Substitutions in a minibinder designed against a nitrate reductase delta subunit

The target was the nitrate reductase delta subunit from Carboxydothermus.

Target sequence: MEHNRVEIYRLLAYALSEPDLELYRWLKSDGAKAFGKFGVNLGKLPGFPELSRQYQDYFGLYAPRVSLIESVYRKWSSDPEVDPVMANSRGFLMSDHALHVAALYEKAGLIVPEDFSGMPDHLVLELEFMAMLVENNHPGQRDFLVDHLSFIERVVEKSREENIQGIYREIVEFLGRFYQEEKNLLLGKQG

Starting binder sequence: ETERQKRWRKAVAESGGKPWEVFLEAADEYNLDPAAFRKPVERLREERKKGRSKLGVKLEEKPKE

Computed backbone of the complex, before any changes:
Amino acid sequence: MEHNRVEIYRLLAYALSEPDLELYRWLKSDGAKAFGKFGVNLGKLPGFPELSRQYQDYFGLYAPRVSLIESVYRKWSSDPEVDPVMANSRGFLMSDHALHVAALYEKAGLIVPEDFSGMPDHLVLELEFMAMLVENNHPGQRDFLVDHLSFIERVVEKSREENIQGIYREIVEFLGRFYQEEKNLLLGKQG
Amino acid sequence: ETERQKRWRKAVAESGGKPWEVFLEAADEYNLDPAAFRKPVERLREERKKGRSKLGVKLEEKPKE
């Protein structure tokens, strides 16, 4: 099947997760193959310590160059009117979008893991949730794309501004292309 | 800013400091039903064992399940 949307959402969610040794080994083998199936060449994989340093520098929780947290991109245009700009126990601010997606997880019977405490709007979680919507052919796919995944355009823009390199640049560029295909699929003829 | 986002902001302002309840109600517009995720839940458990999935499942975390 040439368009396996569930597989692509899961692929991107895992590939954008913080690397451990198992993810690193997967990228060298089955991960590279999975990306290759969709026409994506990740290029040369650095060693695990360097991959881990790149992840922390680009996407990590401490001063990332390209945040994967939706709230970072939402408040820039309408902050003066709204807040509950509330710091959680980790010091993260939770925008309206963060609270809304957390409520979606609650209604779906899903739990945000402790590693993502205070970050229900992390892109990895949102990609996993979208994969579940797609697998169930749930009509909320369209709303979720608009309400939440739309910040992907800002992530891609930021990755280019920061000129991130290597395997993560390839992953983010694929994320951007796939998001545009999803927009066309879910919004194009209706909107 | 979408019309839904405008409604969110207004509802939060009118909530008296209870934004969570606002968004629980807003989430109802998606018509999510945990039973509808049964196939993804089974797959999620297998992916979590492999460390490839981060979201947990509330309904399936009880010991006797």

All structures and effects on binding described here were computed rather than measured, and they may be mistaken.

Variant 1. R9Q/E61R left predicted binding about the same. Binder R9, in the first helix, had only grazed target V82 and D96, and the glutamine lay against target S78 instead. In the binder's C-terminal loop, E61 had rested on target I111, whereas the arginine merely brushed I111 and G109. The pose shifted, and binder P40 lost its target contacts while a few others formed. Neither original side chain appeared essential, and the starting sequence remained the working design.

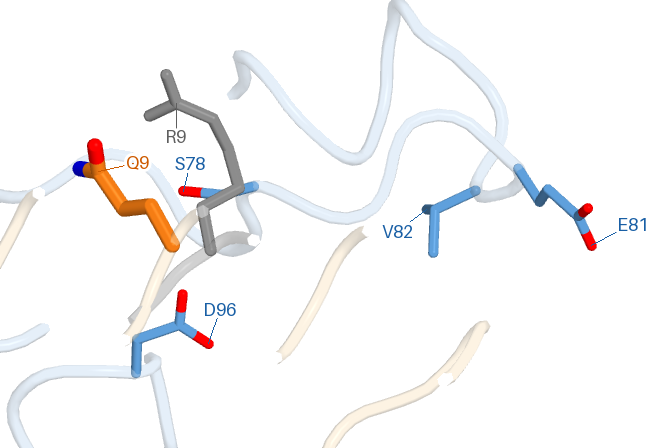
R9Q beside target S78, E81, V82 and D96, with the old side chain in gray, the new one in orange and target residues in blue. Dashes in these pictures mark polar contacts in a single prediction; the description keeps to bonds found in a majority of the models.

Variant 2. L32A/L55V was predicted to weaken binding greatly. Binder L32, in the loop after the second helix, had sat among target L104, K107, A108, F129 and H138. Binder L55, in the C-terminal loop, had lain against target Y105, L125, E128 and F129. No reliable pose emerged for the variant. Shortening both leucines probably left these largely hydrophobic sites underfilled, although their contributions could not be separated.

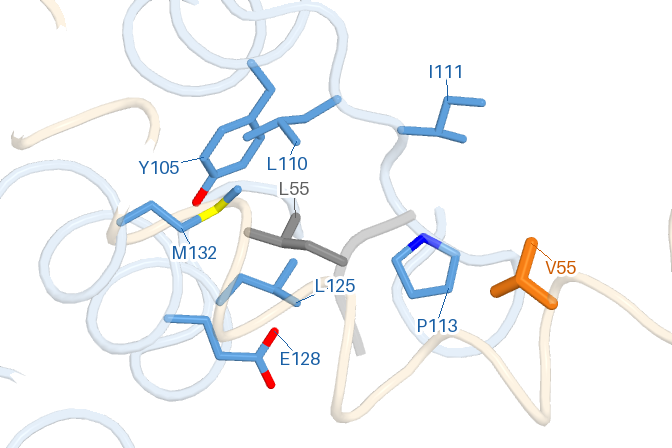
L55V laid onto the earlier pose, near target Y105, L110, L125, E128 and M132.

Variant 3. R4Q/F37Y also gave a large predicted loss. Binder R4, in the first helix, had formed salt bridges with target D143 and D147, which a neutral glutamine cannot do. Binder F37, in the third helix, had nestled against target A108, M132 and L133, nonpolar surroundings that may accommodate a tyrosine hydroxyl poorly. The variant could not be placed with confidence, and either substitution might have been responsible.

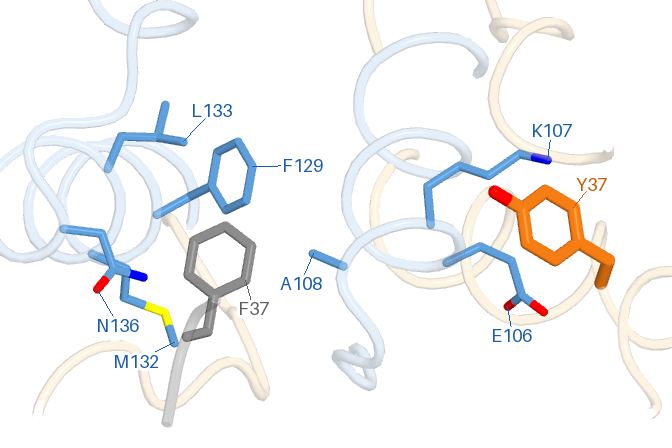
F37Y laid onto the earlier pose, near target A108, F129, M132 and L133.

Variant 4. With L24P/K58E, the modelled interaction became weaker. Binder L24, in the second helix, had covered target A103, E106 and K107, but the proline reached only the edge of K107. Neighbouring binder W20 also lost its contacts with target A102, A103 and E106, consistent with proline distorting the helix. In the loop, binder E58 kept the backbone hydrogen bond to target G109, but the charge reversal removed the lysine's salt bridge to target E106. Both changes plausibly contributed.

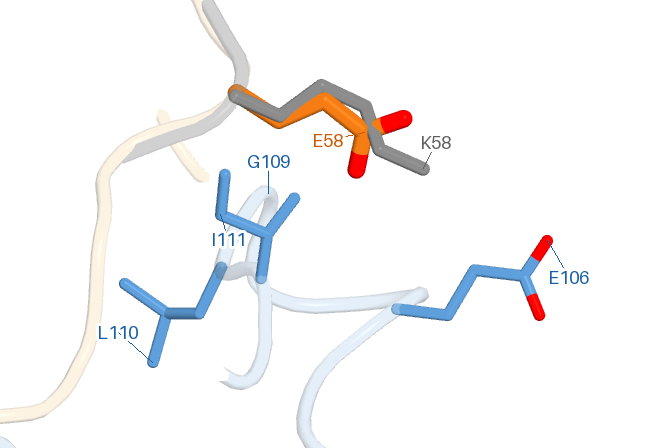
K58E beside target E106, G109, L110 and I111.

Variant 5. D28A/Y30S was predicted to bind much worse. Both positions lay in the binder's second helix, where D28 had formed a salt bridge with target K107. Binder Y30 had fitted against target H100, L104, G140, D143 and F144, with hydrogen bonds to the D143 and F144 backbone and to D147. Serine keeps a hydroxyl but has neither the ring nor the reach of tyrosine. No dependable pose was obtained, and although Y30 had the more extensive role, its effect was not isolated.

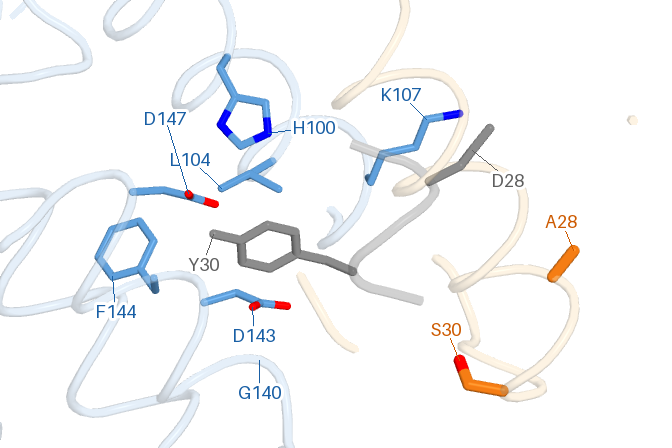
D28A/Y30S laid onto the earlier pose, near target H100, L104, K107, D143, F144 and D147.

Variant 6. R9K/L32V produced a large predicted loss. Lysine preserved the charge at binder position 9, which lay at the margin of the interface and had already tolerated glutamine. Suspicion therefore fell on binder position 32, where the shorter, β-branched valine may not reach far enough toward target L104 and F129. The pose was too uncertain to confirm this, and the starting sequence was still the working design.

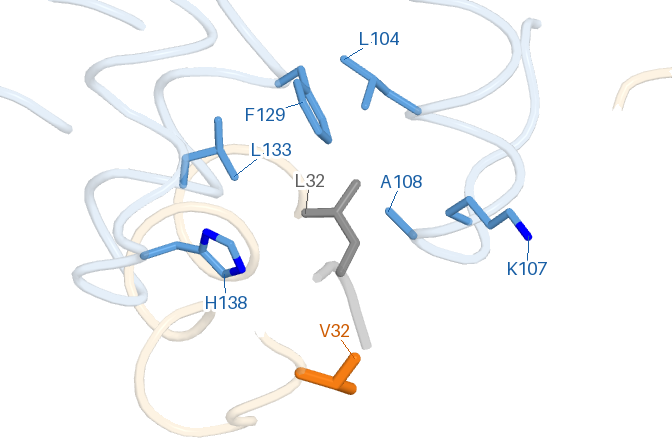
L32V laid onto the earlier pose, near target L104, K107, A108, F129 and H138.

Variant 7. F23N/L59S was predicted to weaken binding. Binder F23, in the second helix, had spanned target D96, L99 and H100, while the asparagine met only L99 and H100. Binder W20 and L24 also lost contact with target E106. Loop residue L59 of the binder had only skimmed target G109, and the serine made no lasting contact. The loss of the broad aromatic surface at position 23 seemed the likelier cause.

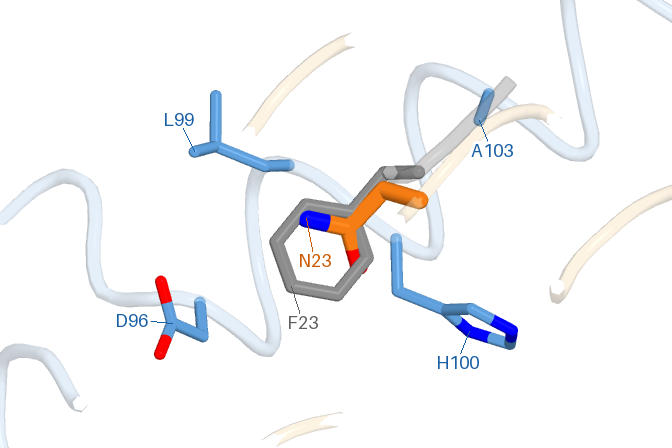
F23N beside target D96, L99, H100 and A103.

Variant 8. E61F/P63V was predicted to strengthen binding. Binder E61 had contacted only target I111, but the phenylalanine settled among target Y105, L110, L125, E128, F129 and M132, largely the site previously occupied by binder L55. Binder V63 lightly touched target G109, L110 and I111, where the proline had made no persistent contact. The pose shifted and the C-terminal loop changed register, bringing binder E60 next to target E128 and moving binder K54 and L55 to the periphery. Binder F37 gained contact with target L110, while binder P40 lost contact with target E135 and N136. An aromatic ring filling this hydrophobic site was the most plausible explanation, particularly as arginine at position 61 had brought no predicted gain, but P63V may have helped the loop rearrange. This variant became the working design.

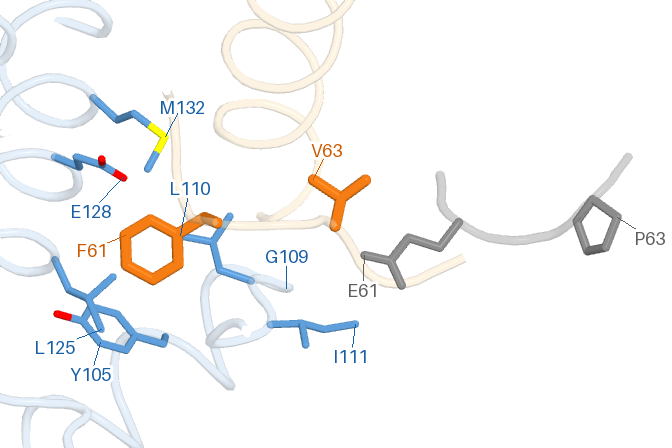
E61F/P63V with the old binder laid onto the new pose, near target Y105, G109, L110, I111, L125, E128 and M132.

Variant 9. A27R/F37Y was predicted to bind far worse than the new working design. Binder A27 faced target A103 and L104 from the second helix, a close approach that probably left little room for arginine. Binder F37 now lay against target A108, L110, F129, M132 and L133, still an unpromising environment for a hydroxyl. No trustworthy pose was found. F37Y had now accompanied large predicted losses twice, each time with a partner that could also explain them.

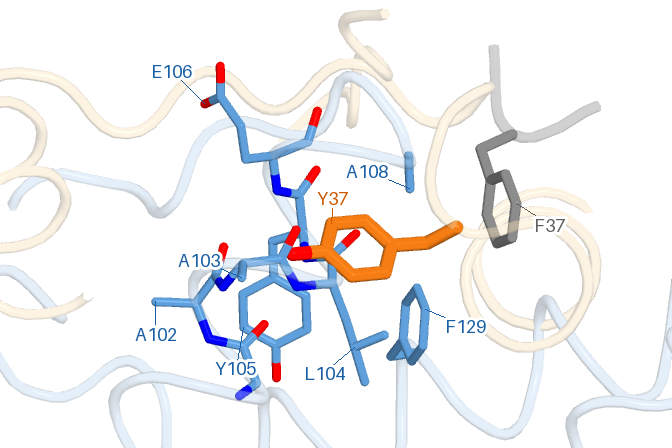
F37Y laid onto the earlier pose, with target residues including L104, Y105, A108 and F129.

Variant 10. The modelled interaction became much weaker with F23N/P34R. Binder N23 formed a hydrogen bond to target D96 and remained against L99 and H100, but this evidently did not offset the pair's cost. At the start of the binder's third helix, R34 kept the proline's contact with target A108 and added G109. Elsewhere, binder Q5 left target H97 for D147, and binder W20 lost target E106. The contacts did not fully explain the size of the drop, to which losing the rigid proline may have contributed.

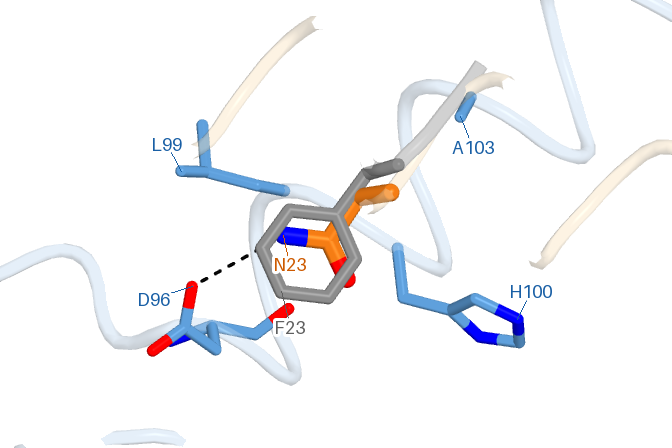
F23N shown with target D96, L99, H100 and A103.

Variant 11. R52K/K54S had no clear effect on predicted binding. Binder R52 had rested against target E22, and the lysine did not maintain that contact. Binder position 54 only grazed target D30, whether it held lysine or serine. After the change of register, this stretch of the loop appeared to contribute little. The working design was retained.

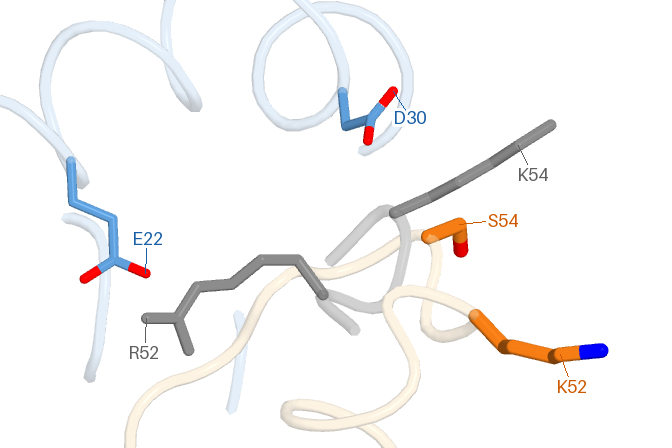
R52K/K54S near target E22 and D30.

Variant 12. A27Y/L32F was predicted to weaken binding sharply. Binder F32 contacted the same target residues as the leucine had, namely L104, K107, A108, F129 and H138. Binder Y27, however, lost the alanine's contacts with target A103 and L104 and found no stable replacement. Nearby, binder L24 and D28 both parted from target K107, breaking the salt bridge. This suggested that the tyrosine could not fit between the helices, although crowding by F32 was not excluded.

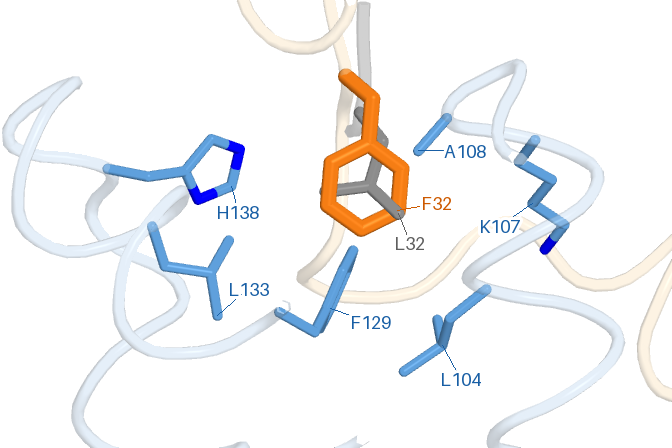
L32F among target L104, K107, A108, F129, L133 and H138.

Variant 13. K54R/L55V was predicted to bind about as well as the working design. Binder K54 had brushed target D30, and R54 formed a hydrogen bond through its backbone to target W26. Binder L55 had glanced off W26, and the valine made similarly light contacts with target E7, L11, Y14 and W26. L55V had been part of a large predicted loss in variant 2, but binder F61 had since taken over the leucine's site, which probably explained the tolerance here. Neither substitution was kept.

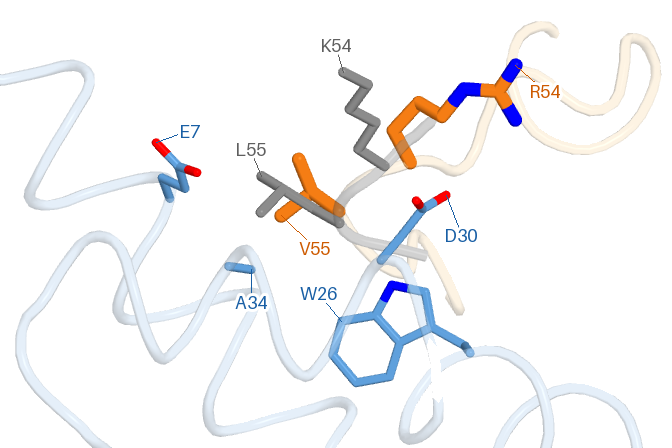
K54R/L55V near target E7, W26, D30 and A34.

Variant 14. P40L/E60L gave a predicted gain. In the binder's loop, E60 had lain against target P113, F116, L125 and E128, placing its negative charge close to that of E128. The leucine removed this pairing of like charges and kept the contacts with F116, L125 and E128, including the backbone hydrogen bond to E128. In the third helix, binder L40 retained the proline's contact with target M132 and extended to E135. Binder F61 also reached target V112, although binder P34 lost contact with target A108 and binder A36 lost its hydrogen bond to target N136. Relief of repulsion and better nonpolar contact could both have helped, and the pair was carried into the working design.

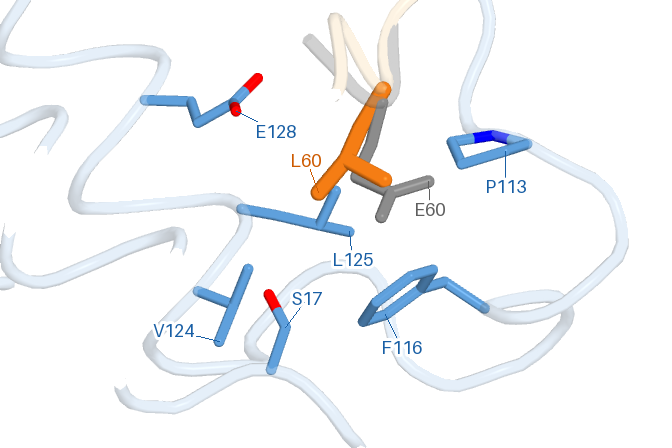
E60L beside target P113, F116, V124, L125 and E128.

Variant 15. K50S/R52K left the modelled interaction essentially unchanged. Binder position 50 lay at the end of the third helix and position 52 in the following loop. Neither made sustained contact with the target before or after substitution, consistent with the neutral result. The working design stayed as it was.

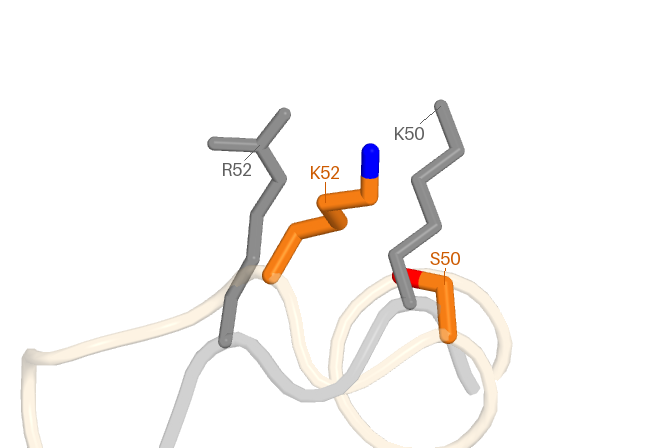
K50S/R52K, with no target residue close enough to be drawn.

Variant 16. A large predicted loss followed W20F/A27H. Binder W20, in the second helix, had lain across target A102, A103 and E106, and the smaller phenylalanine exchanged E106 for L99. Binder H27 gave up target A103 and L104 and only brushed K107. Binder L24 also lost target K107, and binder Q5 lost target H97. Like arginine and tyrosine, histidine was probably too large for position 27, although none of these had been tested alone.

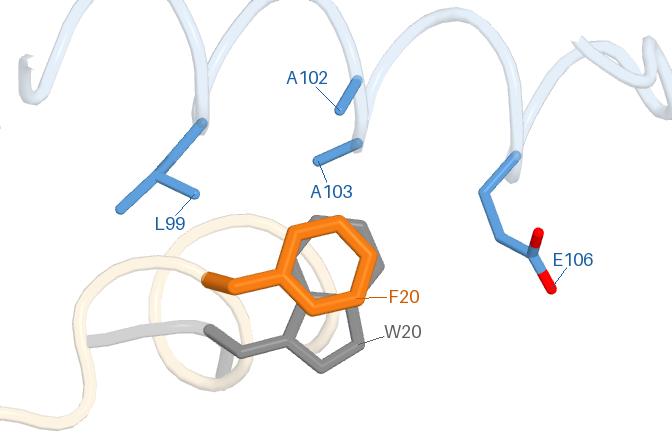
W20F beside target L99, A102, A103 and E106.

Variant 17. R9T/L32M made little difference to predicted binding. Threonine at binder position 9 remained at the fringe of target D96, as arginine had. Binder M32 kept the contacts with target K107, A108, F129 and H138, and exchanged L104 for L133. Methionine is flexible and close to leucine in volume, which may explain why it was tolerated when variants carrying alanine, valine or phenylalanine here had fared poorly. The substitutions were not adopted.

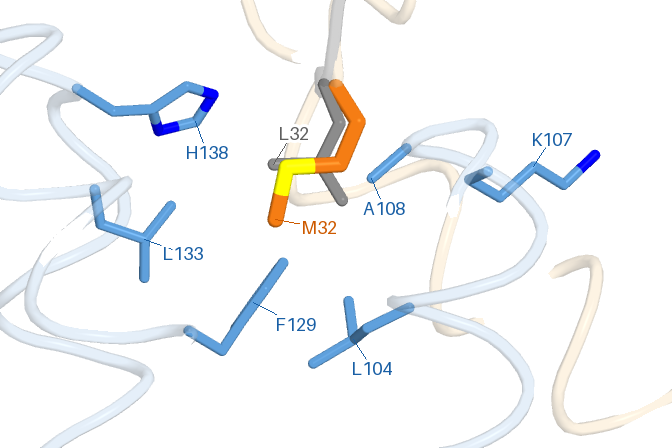
L32M among target L104, K107, A108, F129, L133 and H138.

Variant 18. P19V/F23S was predicted to bind worse. Near the start of the binder's second helix, V19 preserved the proline's contact with target L99. Binder S23 also reached L99 but lost the phenylalanine's contacts with target D96 and H100. In the first helix, binder Q5 moved from target H97 to D147, and binder W8 lost D147. Together with the asparagine variants, this suggested that a small polar side chain could not replace the ring at position 23.

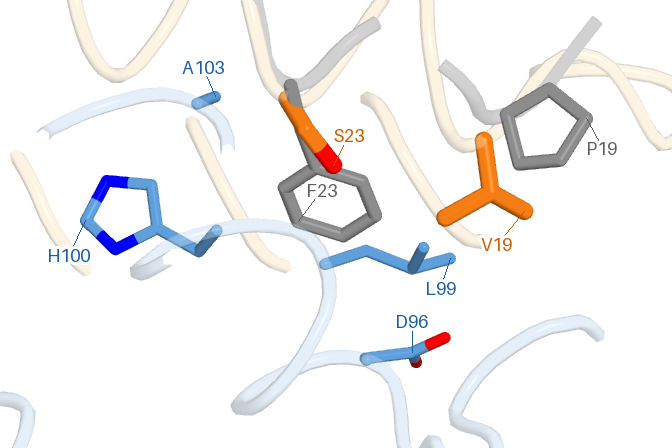
P19V/F23S near target D96, L99, H100 and A103.

The best design was variant 14, which carried P40L/E60L/E61F/P63V relative to the start. It was predicted to bind far better than the starting sequence, and its interface was modelled with confidence.

Final binder sequence: ETERQKRWRKAVAESGGKPWEVFLEAADEYNLDPAAFRKLVERLREERKKGRSKLGVKLLFKVKE

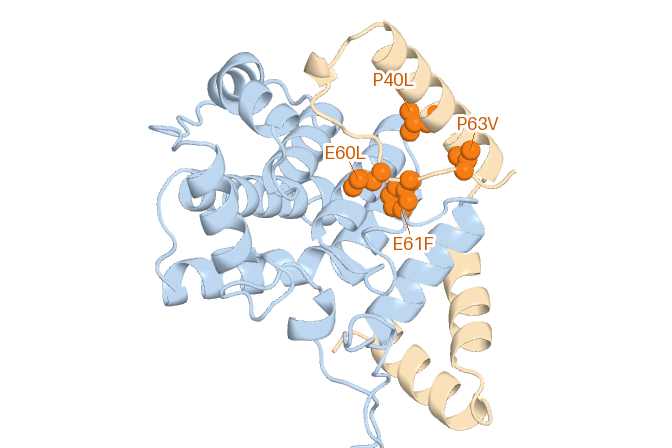
The final complex, with the target in pale blue, the binder in pale orange and the side chains that differ from the start as orange spheres.

The predictions favored a binder that filled the target's hydrophobic sites with side chains of matching size. In the binder, this meant phenylalanine at 61 against target Y105, L110, L125, F129 and M132, leucine or methionine at 32, and phenylalanine at 37. Leucines at binder positions 60 and 40 were favored together, the first beside target F116, L125 and E128 and the second on target M132 and E135. Along the binder's second helix, the preferred pattern was a small alanine at 27 facing target A103 and L104, flanked by W20, F23, L24 and the hydrogen-bonding Y30.

Polar contacts completed the modelled interface. Binder R4 paired with target D143 and D147, binder D28 with target K107, and binder K64 with target E106, while the backbone of binder K62 and K64 bonded to target I111 and G109. Binder positions 9, 50, 52, 54 and 55 tolerated change in the final loop arrangement. The predictions argued against bulk at binder position 27, small polar residues at 23 or 30, short side chains at 32, tyrosine at 37, proline at 24, and acidic residues facing target E106 or E128. Because every variant carried two substitutions, each of these preferences remained an inference.